Q: The target is a DUF1488 family protein from an unclassified Variovorax, or possibly one domain of it, and the binder is a nanobody.

Target sequence: MAQAIYCFDTATVRFPIYPDGHTRVIAEIGEDPLRDLFGASGGGDSLVAAYVRNAAVIDERALELHRRGARPVLLETQDFALSRPKTPTERFARPGTAVACS

Starting nanobody: EVQLVESGGGVVQPGGSLRLSCVASRIDYSIKLMAWYRQTPGNQRDWLATIFSSGGLNYADSVKGRFTVSRDNAKNTVYLQMNSLRPEDTALYYCRDPILGYWGQGTLVTVSS

Here is the predicted structure of the unmutated complex.
């Protein structure tokens, strides 16, 4: 997905996924997996670039979490360690005004 | 506590090959997710590759096509096969468990003509 942004307030890259090909759902990935697994080396631009370069892997994992009921869909490093989905994070879909990014 | 031990470094001519190993020290620890890095003096460690628990692989553009990561679960070992080595591949090579944050001590690879 080409329309990803870095959100300073949450320290995540937010990106859209389309579970049914039509419905837009916003997922997030933390800085740690982007740096530790996907080679990001700097600030927000580098983090977004790491997402874009690896979107196939990251989107697929986010879709899996969404299919298993995770709300919000937030990817951390441990979410890439297992082939089976983890228990969703404690955050439900109210990350502040959720769509606001600095 | 887990210790990661890299080995297999050495001196090789350009165009040569080396295979690095990363072994976890505890028998009750299974390597699930592992990343390889390298570092030259005065620089940050550069990410090279990740092997996922599924067996999936991701490589930095600078090494794609020349380096291959593999895993032997029976030996609790991850390998980095380095082919077509170049002088710019000279570095200290590290493996890392990204979940627990453990680093190995590094193994030196020198590619010199």

How does this design sit on the target?

A: It has no reliably predicted placement, so none of its residues has known contacts. The structures here are computed, and each swap's effect is inferred from the predicted interface rather than measured. Numbering runs sequentially along each chain, without an antibody scheme. Every swap is in the binder, and each variant is compared with the parent, the best design so far.

Q: Is R96D, in CDR3, a neutral change as far as binding goes?

A: No, it's predicted to be detrimental. A long, positive side chain becomes short and negative, and the binder still has no settled position from which to explain the loss. R96 stays.

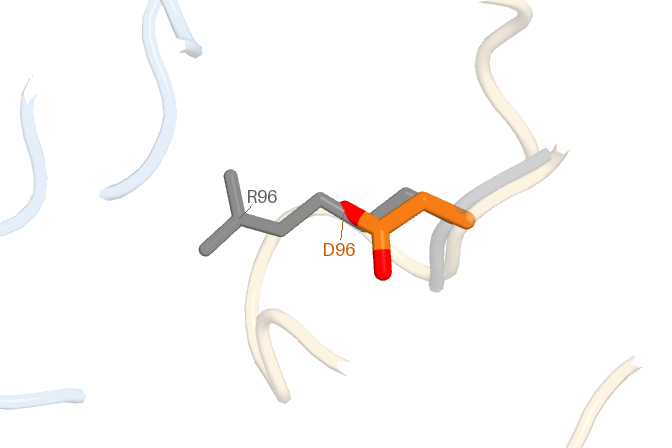
R96D, with the old binder laid onto the new pose, the old side chain gray and the new one orange; target residues, otherwise blue, are too distant to be drawn. Here and below, any dashes link polar atoms that lie close in one sampled model; the description keeps to bonds found in a majority of the models.

Q: L33S puts a small polar residue in place of a CDR1 leucine. Is that variant a stronger binder?

A: No, it's modelled as weaker. Losing hydrophobic surface could matter, but there are no trustworthy contacts to support that reading.

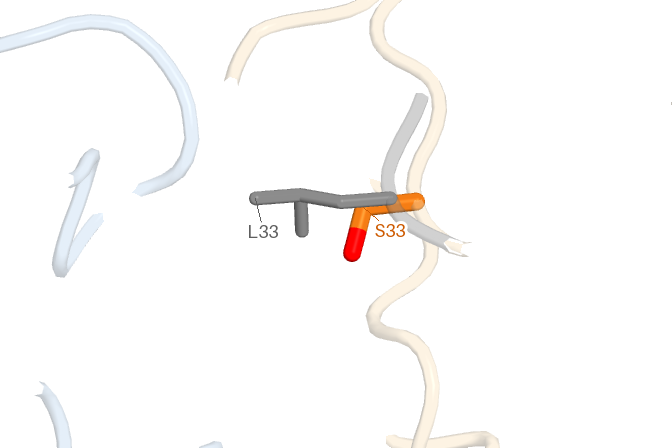
L33S, with the old binder laid onto the new pose and no target residue near enough to draw.

Q: Give a verdict on N58K, in CDR2: tighter, looser, or same binding?

A: Looser, by prediction. Lysine adds length and positive charge where there was a neutral amide. The placement remains uncertain, and so does the cause.

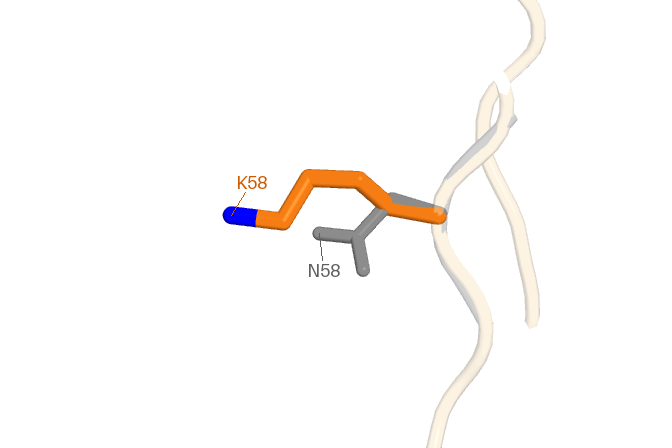
N58K, with the old binder overlaid on the new pose and no target residue within drawing range.

Q: Any binding benefit from T50W, also in CDR2?

A: None, it's a predicted liability. Tryptophan's double ring may need more room than threonine leaves, though the complex is too uncertain to show a clash.

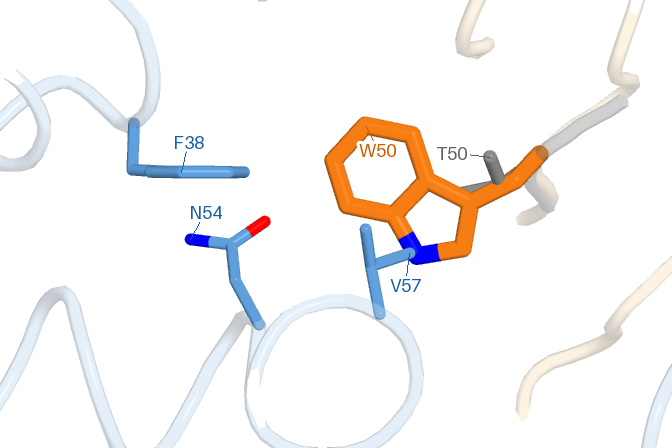
T50W, with the old binder laid onto the new pose, beside target F38, N54 and V57.

Q: R96Q removes the CDR3 arginine's charge but keeps a fairly long polar side chain. Is that neutral for binding?

A: No, it's computed to be detrimental. As with aspartate, no dependable pose emerges to say why.

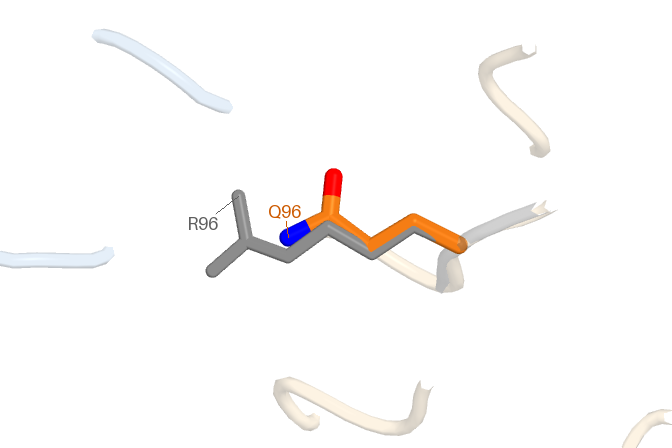
R96Q, with the old binder laid onto the new pose and no target residue close enough to show.

Q: L33T/F52V puts smaller, branched residues in CDR1 and CDR2. Is this variant a stronger binder?

A: No, it's expected to be weaker, and its position is unresolved. The swaps come together, so neither can be blamed alone.

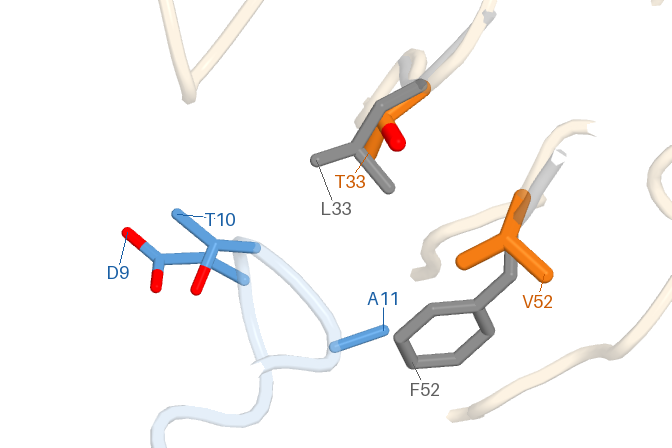
L33T/F52V, with the old binder laid onto the new pose, near target D9, T10 and A11.

Q: L33W makes that CDR1 side chain larger instead. Tighter, looser, or the same?

A: Looser in the prediction, again without reliable contacts. Both serine and tryptophan fall short of leucine, which may reflect a preference for a medium-sized hydrophobic residue.

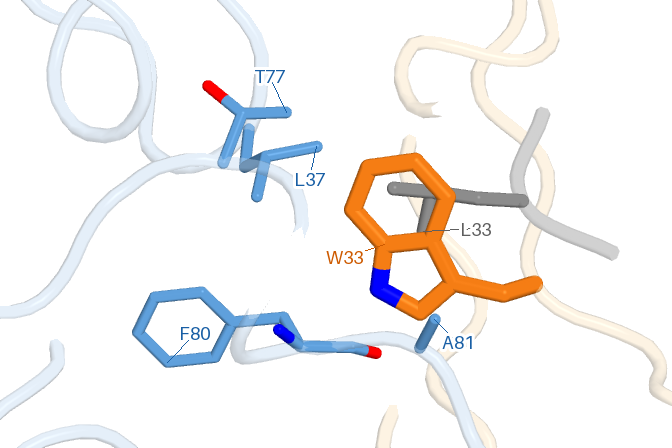
L33W with target L37, T77, F80 and A81.

Q: T50V/P98R removes a hydroxyl in CDR2 and replaces a CDR3 proline with arginine. Any binding benefit?

A: None, the pair is a predicted liability. Hydrogen bonding, charge and loop flexibility could all change, and there is no credible pose to help separate them.

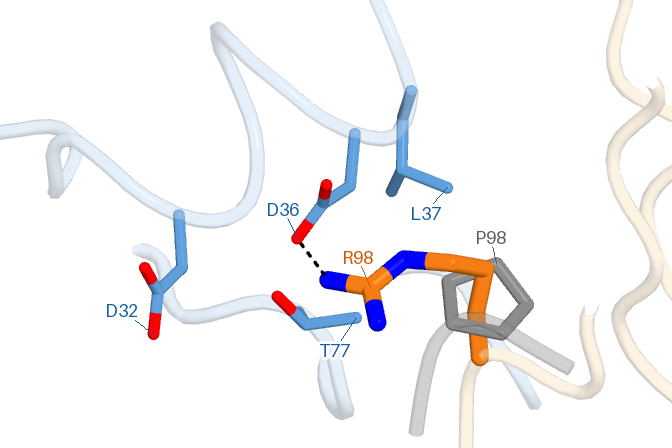
P98R from the T50V/P98R variant, with target D32, D36, L37 and T77.

Q: Is P98V, on its own, a neutral change?

A: Yes, about neutral as modelled, with the binder still unplaced. Valine is compact and nonpolar like proline, which may make it tolerable. The swap isn't carried forward.

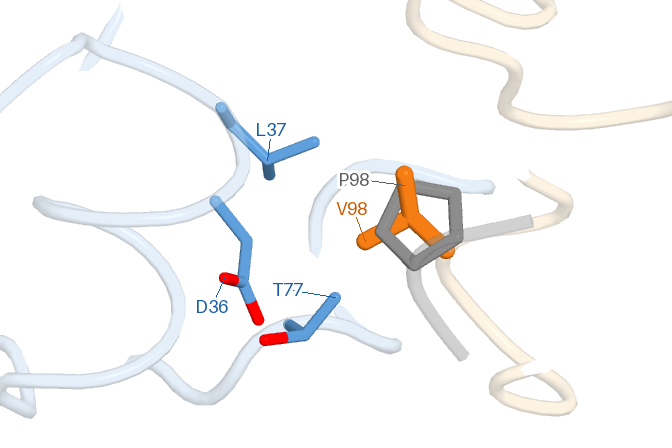
P98V with target D36, L37 and T77.

Q: T50I/R96N makes the CDR2 position hydrophobic and the CDR3 position a short amide. Is that a stronger binder?

A: No, it's predicted to bind about as well, still with no clear pose. Isoleucine might offset a cost of losing arginine, but neither swap is isolated. The starting design remains the parent.

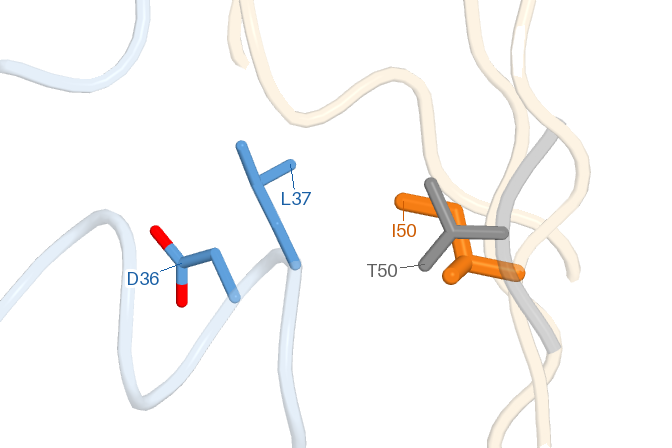
T50I from the T50I/R96N variant, with target D36 and L37.

Q: Give a verdict on S53G, which removes a serine side chain in CDR2: tighter, looser, or same?

A: Predicted to be far tighter, and the binder now takes a well-defined position. Its G53 forms a backbone-to-backbone hydrogen bond with target F80. Glycine takes up little room and allows backbone angles that other residues disfavor, so it probably lets CDR2 lie close enough to pair with the target's main chain. This variant becomes the parent.

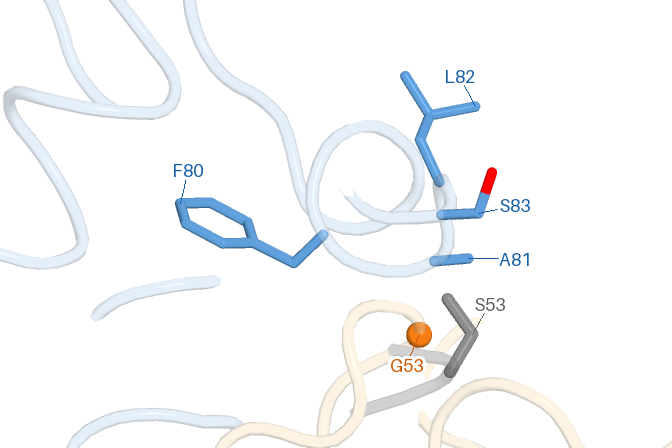
S53G with target F80, A81, L82 and S83.

Q: In this parent, CDR2's F52 rests against target L37, F38, V57 and F80, while CDR3's I99 touches target Q78. Any binding benefit from F52L/I99L?

A: Yes, a predicted benefit. L52 keeps target L37, F38 and F80 but gives up V57, and L99 reaches target T77 as well as Q78. Elsewhere, binder K32 gains contact with target A81, and binder N58 with target F38. Binder L33 and W47 lose contact with target L37, and binder Y37 loses its hydrogen bond to the backbone of target D36.

The leucines may let the surfaces settle together more comfortably while staying hydrophobic, but neither can take the credit alone. Both are carried forward.

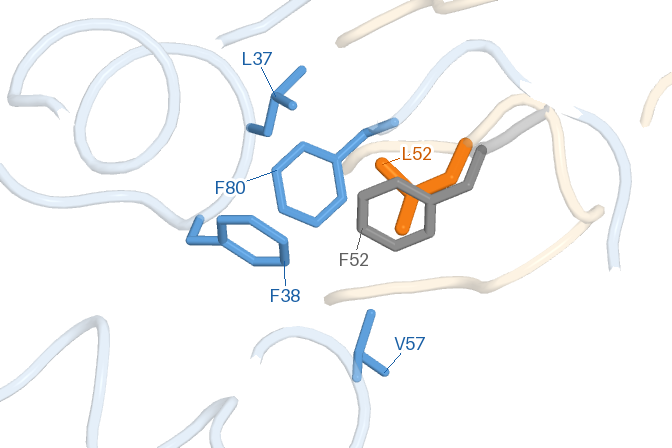
F52L from the F52L/I99L variant, with target L37, F38, V57 and F80.

Q: CDR2's S54 makes a main-chain hydrogen bond with target L82 and lies against target R84. Is S54D neutral for binding?

A: Yes, predicted to be about neutral. D54 keeps the backbone bond but loses the contact with R84, so a nearby arginine doesn't guarantee a salt bridge. The backbone bond, available to either residue, may be what matters here. The parent keeps serine.

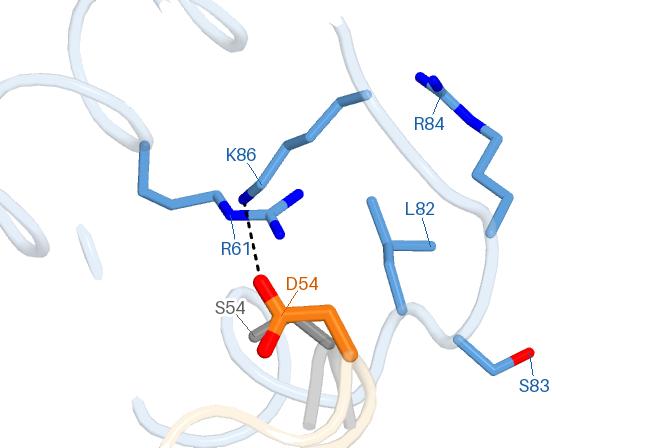
S54D with target R61, L82, S83, R84 and K86.

Q: Binder R96 forms a salt bridge with target D36. Is the R96F variant a stronger binder?

A: No, it's predicted to be far weaker, and the defined pose is lost. Phenylalanine offers neither a positive charge nor side-chain hydrogen bonds to the aspartate, so the bridge likely helps anchor this arrangement. That fits the losses with R96D and R96Q, although those and the neutral T50I/R96N come from a parent with no established bridge. R96 stays.

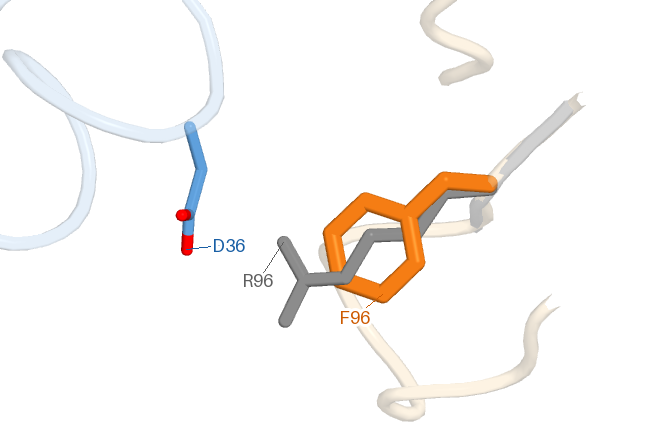
R96F, with the variant laid onto the parent's pose, beside target D36.

Q: Binder P98 sits against target L37. With P98R alone, is binding tighter, looser, or the same?

A: Far looser, as computed, and the binder can no longer be placed with confidence. A long, charged side chain probably suits that hydrophobic contact poorly. Losing proline's rigidity may contribute, though valine is tolerated in the starting design. The parent is unchanged.

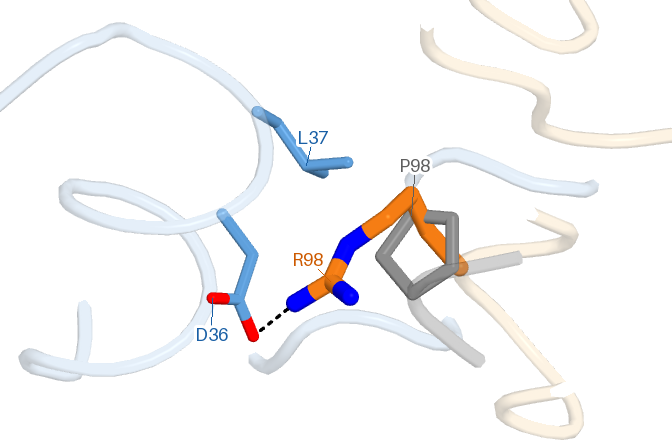
P98R with target D36 and L37.

Q: CDR2's N58 touches target F38. Any binding benefit from N58V?

A: Yes, there's a modelled benefit. V58 meets the same F38, so the gain probably lies in the kind of contact. Valine presents a nonpolar surface to the aromatic ring and avoids the cost of partly burying an amide. That would also fit the poorer result with charged lysine here. This variant becomes the parent.

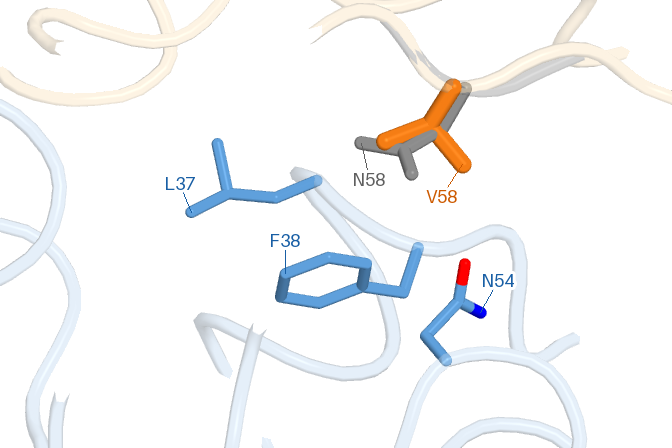
N58V with target L37, F38 and N54.

Q: With V58 in place, binder S54 still bonds to the backbone of target L82 and touches target R84. Is S54D a neutral change in this parent?

A: Yes, about neutral again in the prediction. This time D54 forms a salt bridge with target R61 and keeps the backbone bond. However, its R84 contact goes, and binder L52 loses touch with target F38. Those losses, or the cost of pulling water away from the charges, may cancel what the bridge adds. Serine stays.

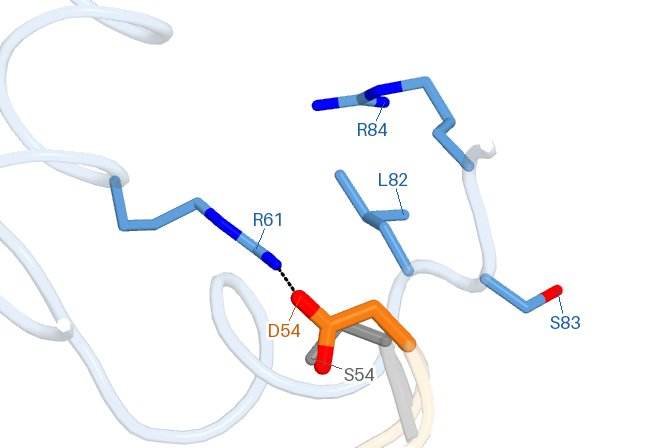
S54D with target R61, L82, S83 and R84.

Q: CDR1's L33 nestles against target T77, F80 and A81. Is the L33Y variant a stronger binder?

A: No, it's expected to be far weaker, and its placement becomes unreliable. Tyrosine's rigid ring and hydroxyl probably don't fit where leucine meets this helix. Together with the serine and tryptophan variants, that suggests both size and hydrophobicity matter. Leucine stays.

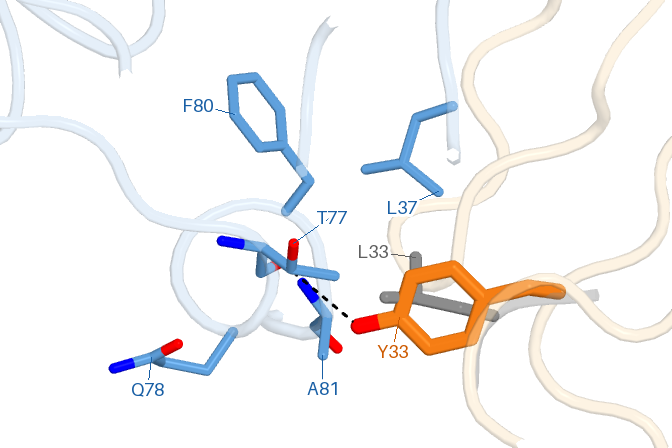
L33Y with target L37, T77, Q78, F80 and A81.

Q: Which design comes out best overall?

A: The one carrying F52L/S53G/N58V/I99L. It's predicted to bind far better than the start, with a confidently modelled interface.

Final nanobody: EVQLVESGGGVVQPGGSLRLSCVASRIDYSIKLMAWYRQTPGNQRDWLATILGSGGLVYADSVKGRFTVSRDNAKNTVYLQMNSLRPEDTALYYCRDPLLGYWGQGTLVTVSS

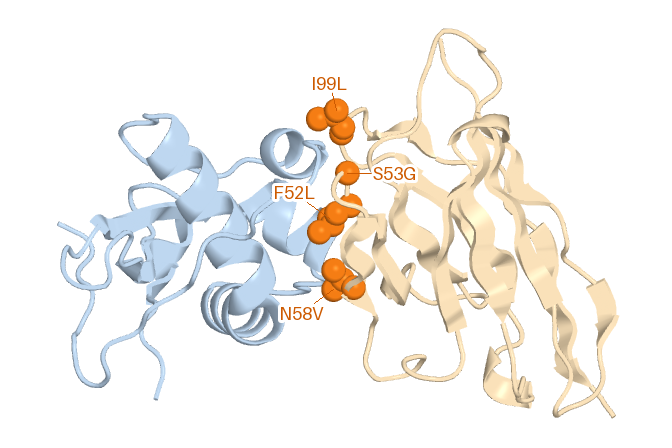
The whole final complex, with the target pale blue, the binder pale orange and the side chains that differ from the start as orange spheres.

Q: So what does this target want from a binder?

A: The predictions favor hydrophobic cover over target L37, F38 and F80. Binder L52 touches each of them, while V58 meets target F38 and P98 meets target L37. In the final complex, framework W47 also lies against target L37, F38 and G39, and binder T50 both touches target L37 and hydrogen-bonds to its backbone. Along the target helix from T77 to A81, the favored design uses leucines at binder positions 33 and 99, with binder K32 against target A81.

They also favor close backbone pairing, from binder G53 to target F80 and from binder S54 to target L82. Glycine at 53 gives the largest predicted gain. The other apparent anchor is the positive charge of binder R96 opposite target D36.

The predictions argue against large aromatics at binder positions 33 and 50, serine at 33, lysine at 58, arginine at 98, and giving up the salt bridge at 96. The evidence against S33, W50 and K58 is less informative because it comes from designs without a settled pose. A negative charge at binder position 54 brings no predicted advantage, even when it finds a salt bridge partner.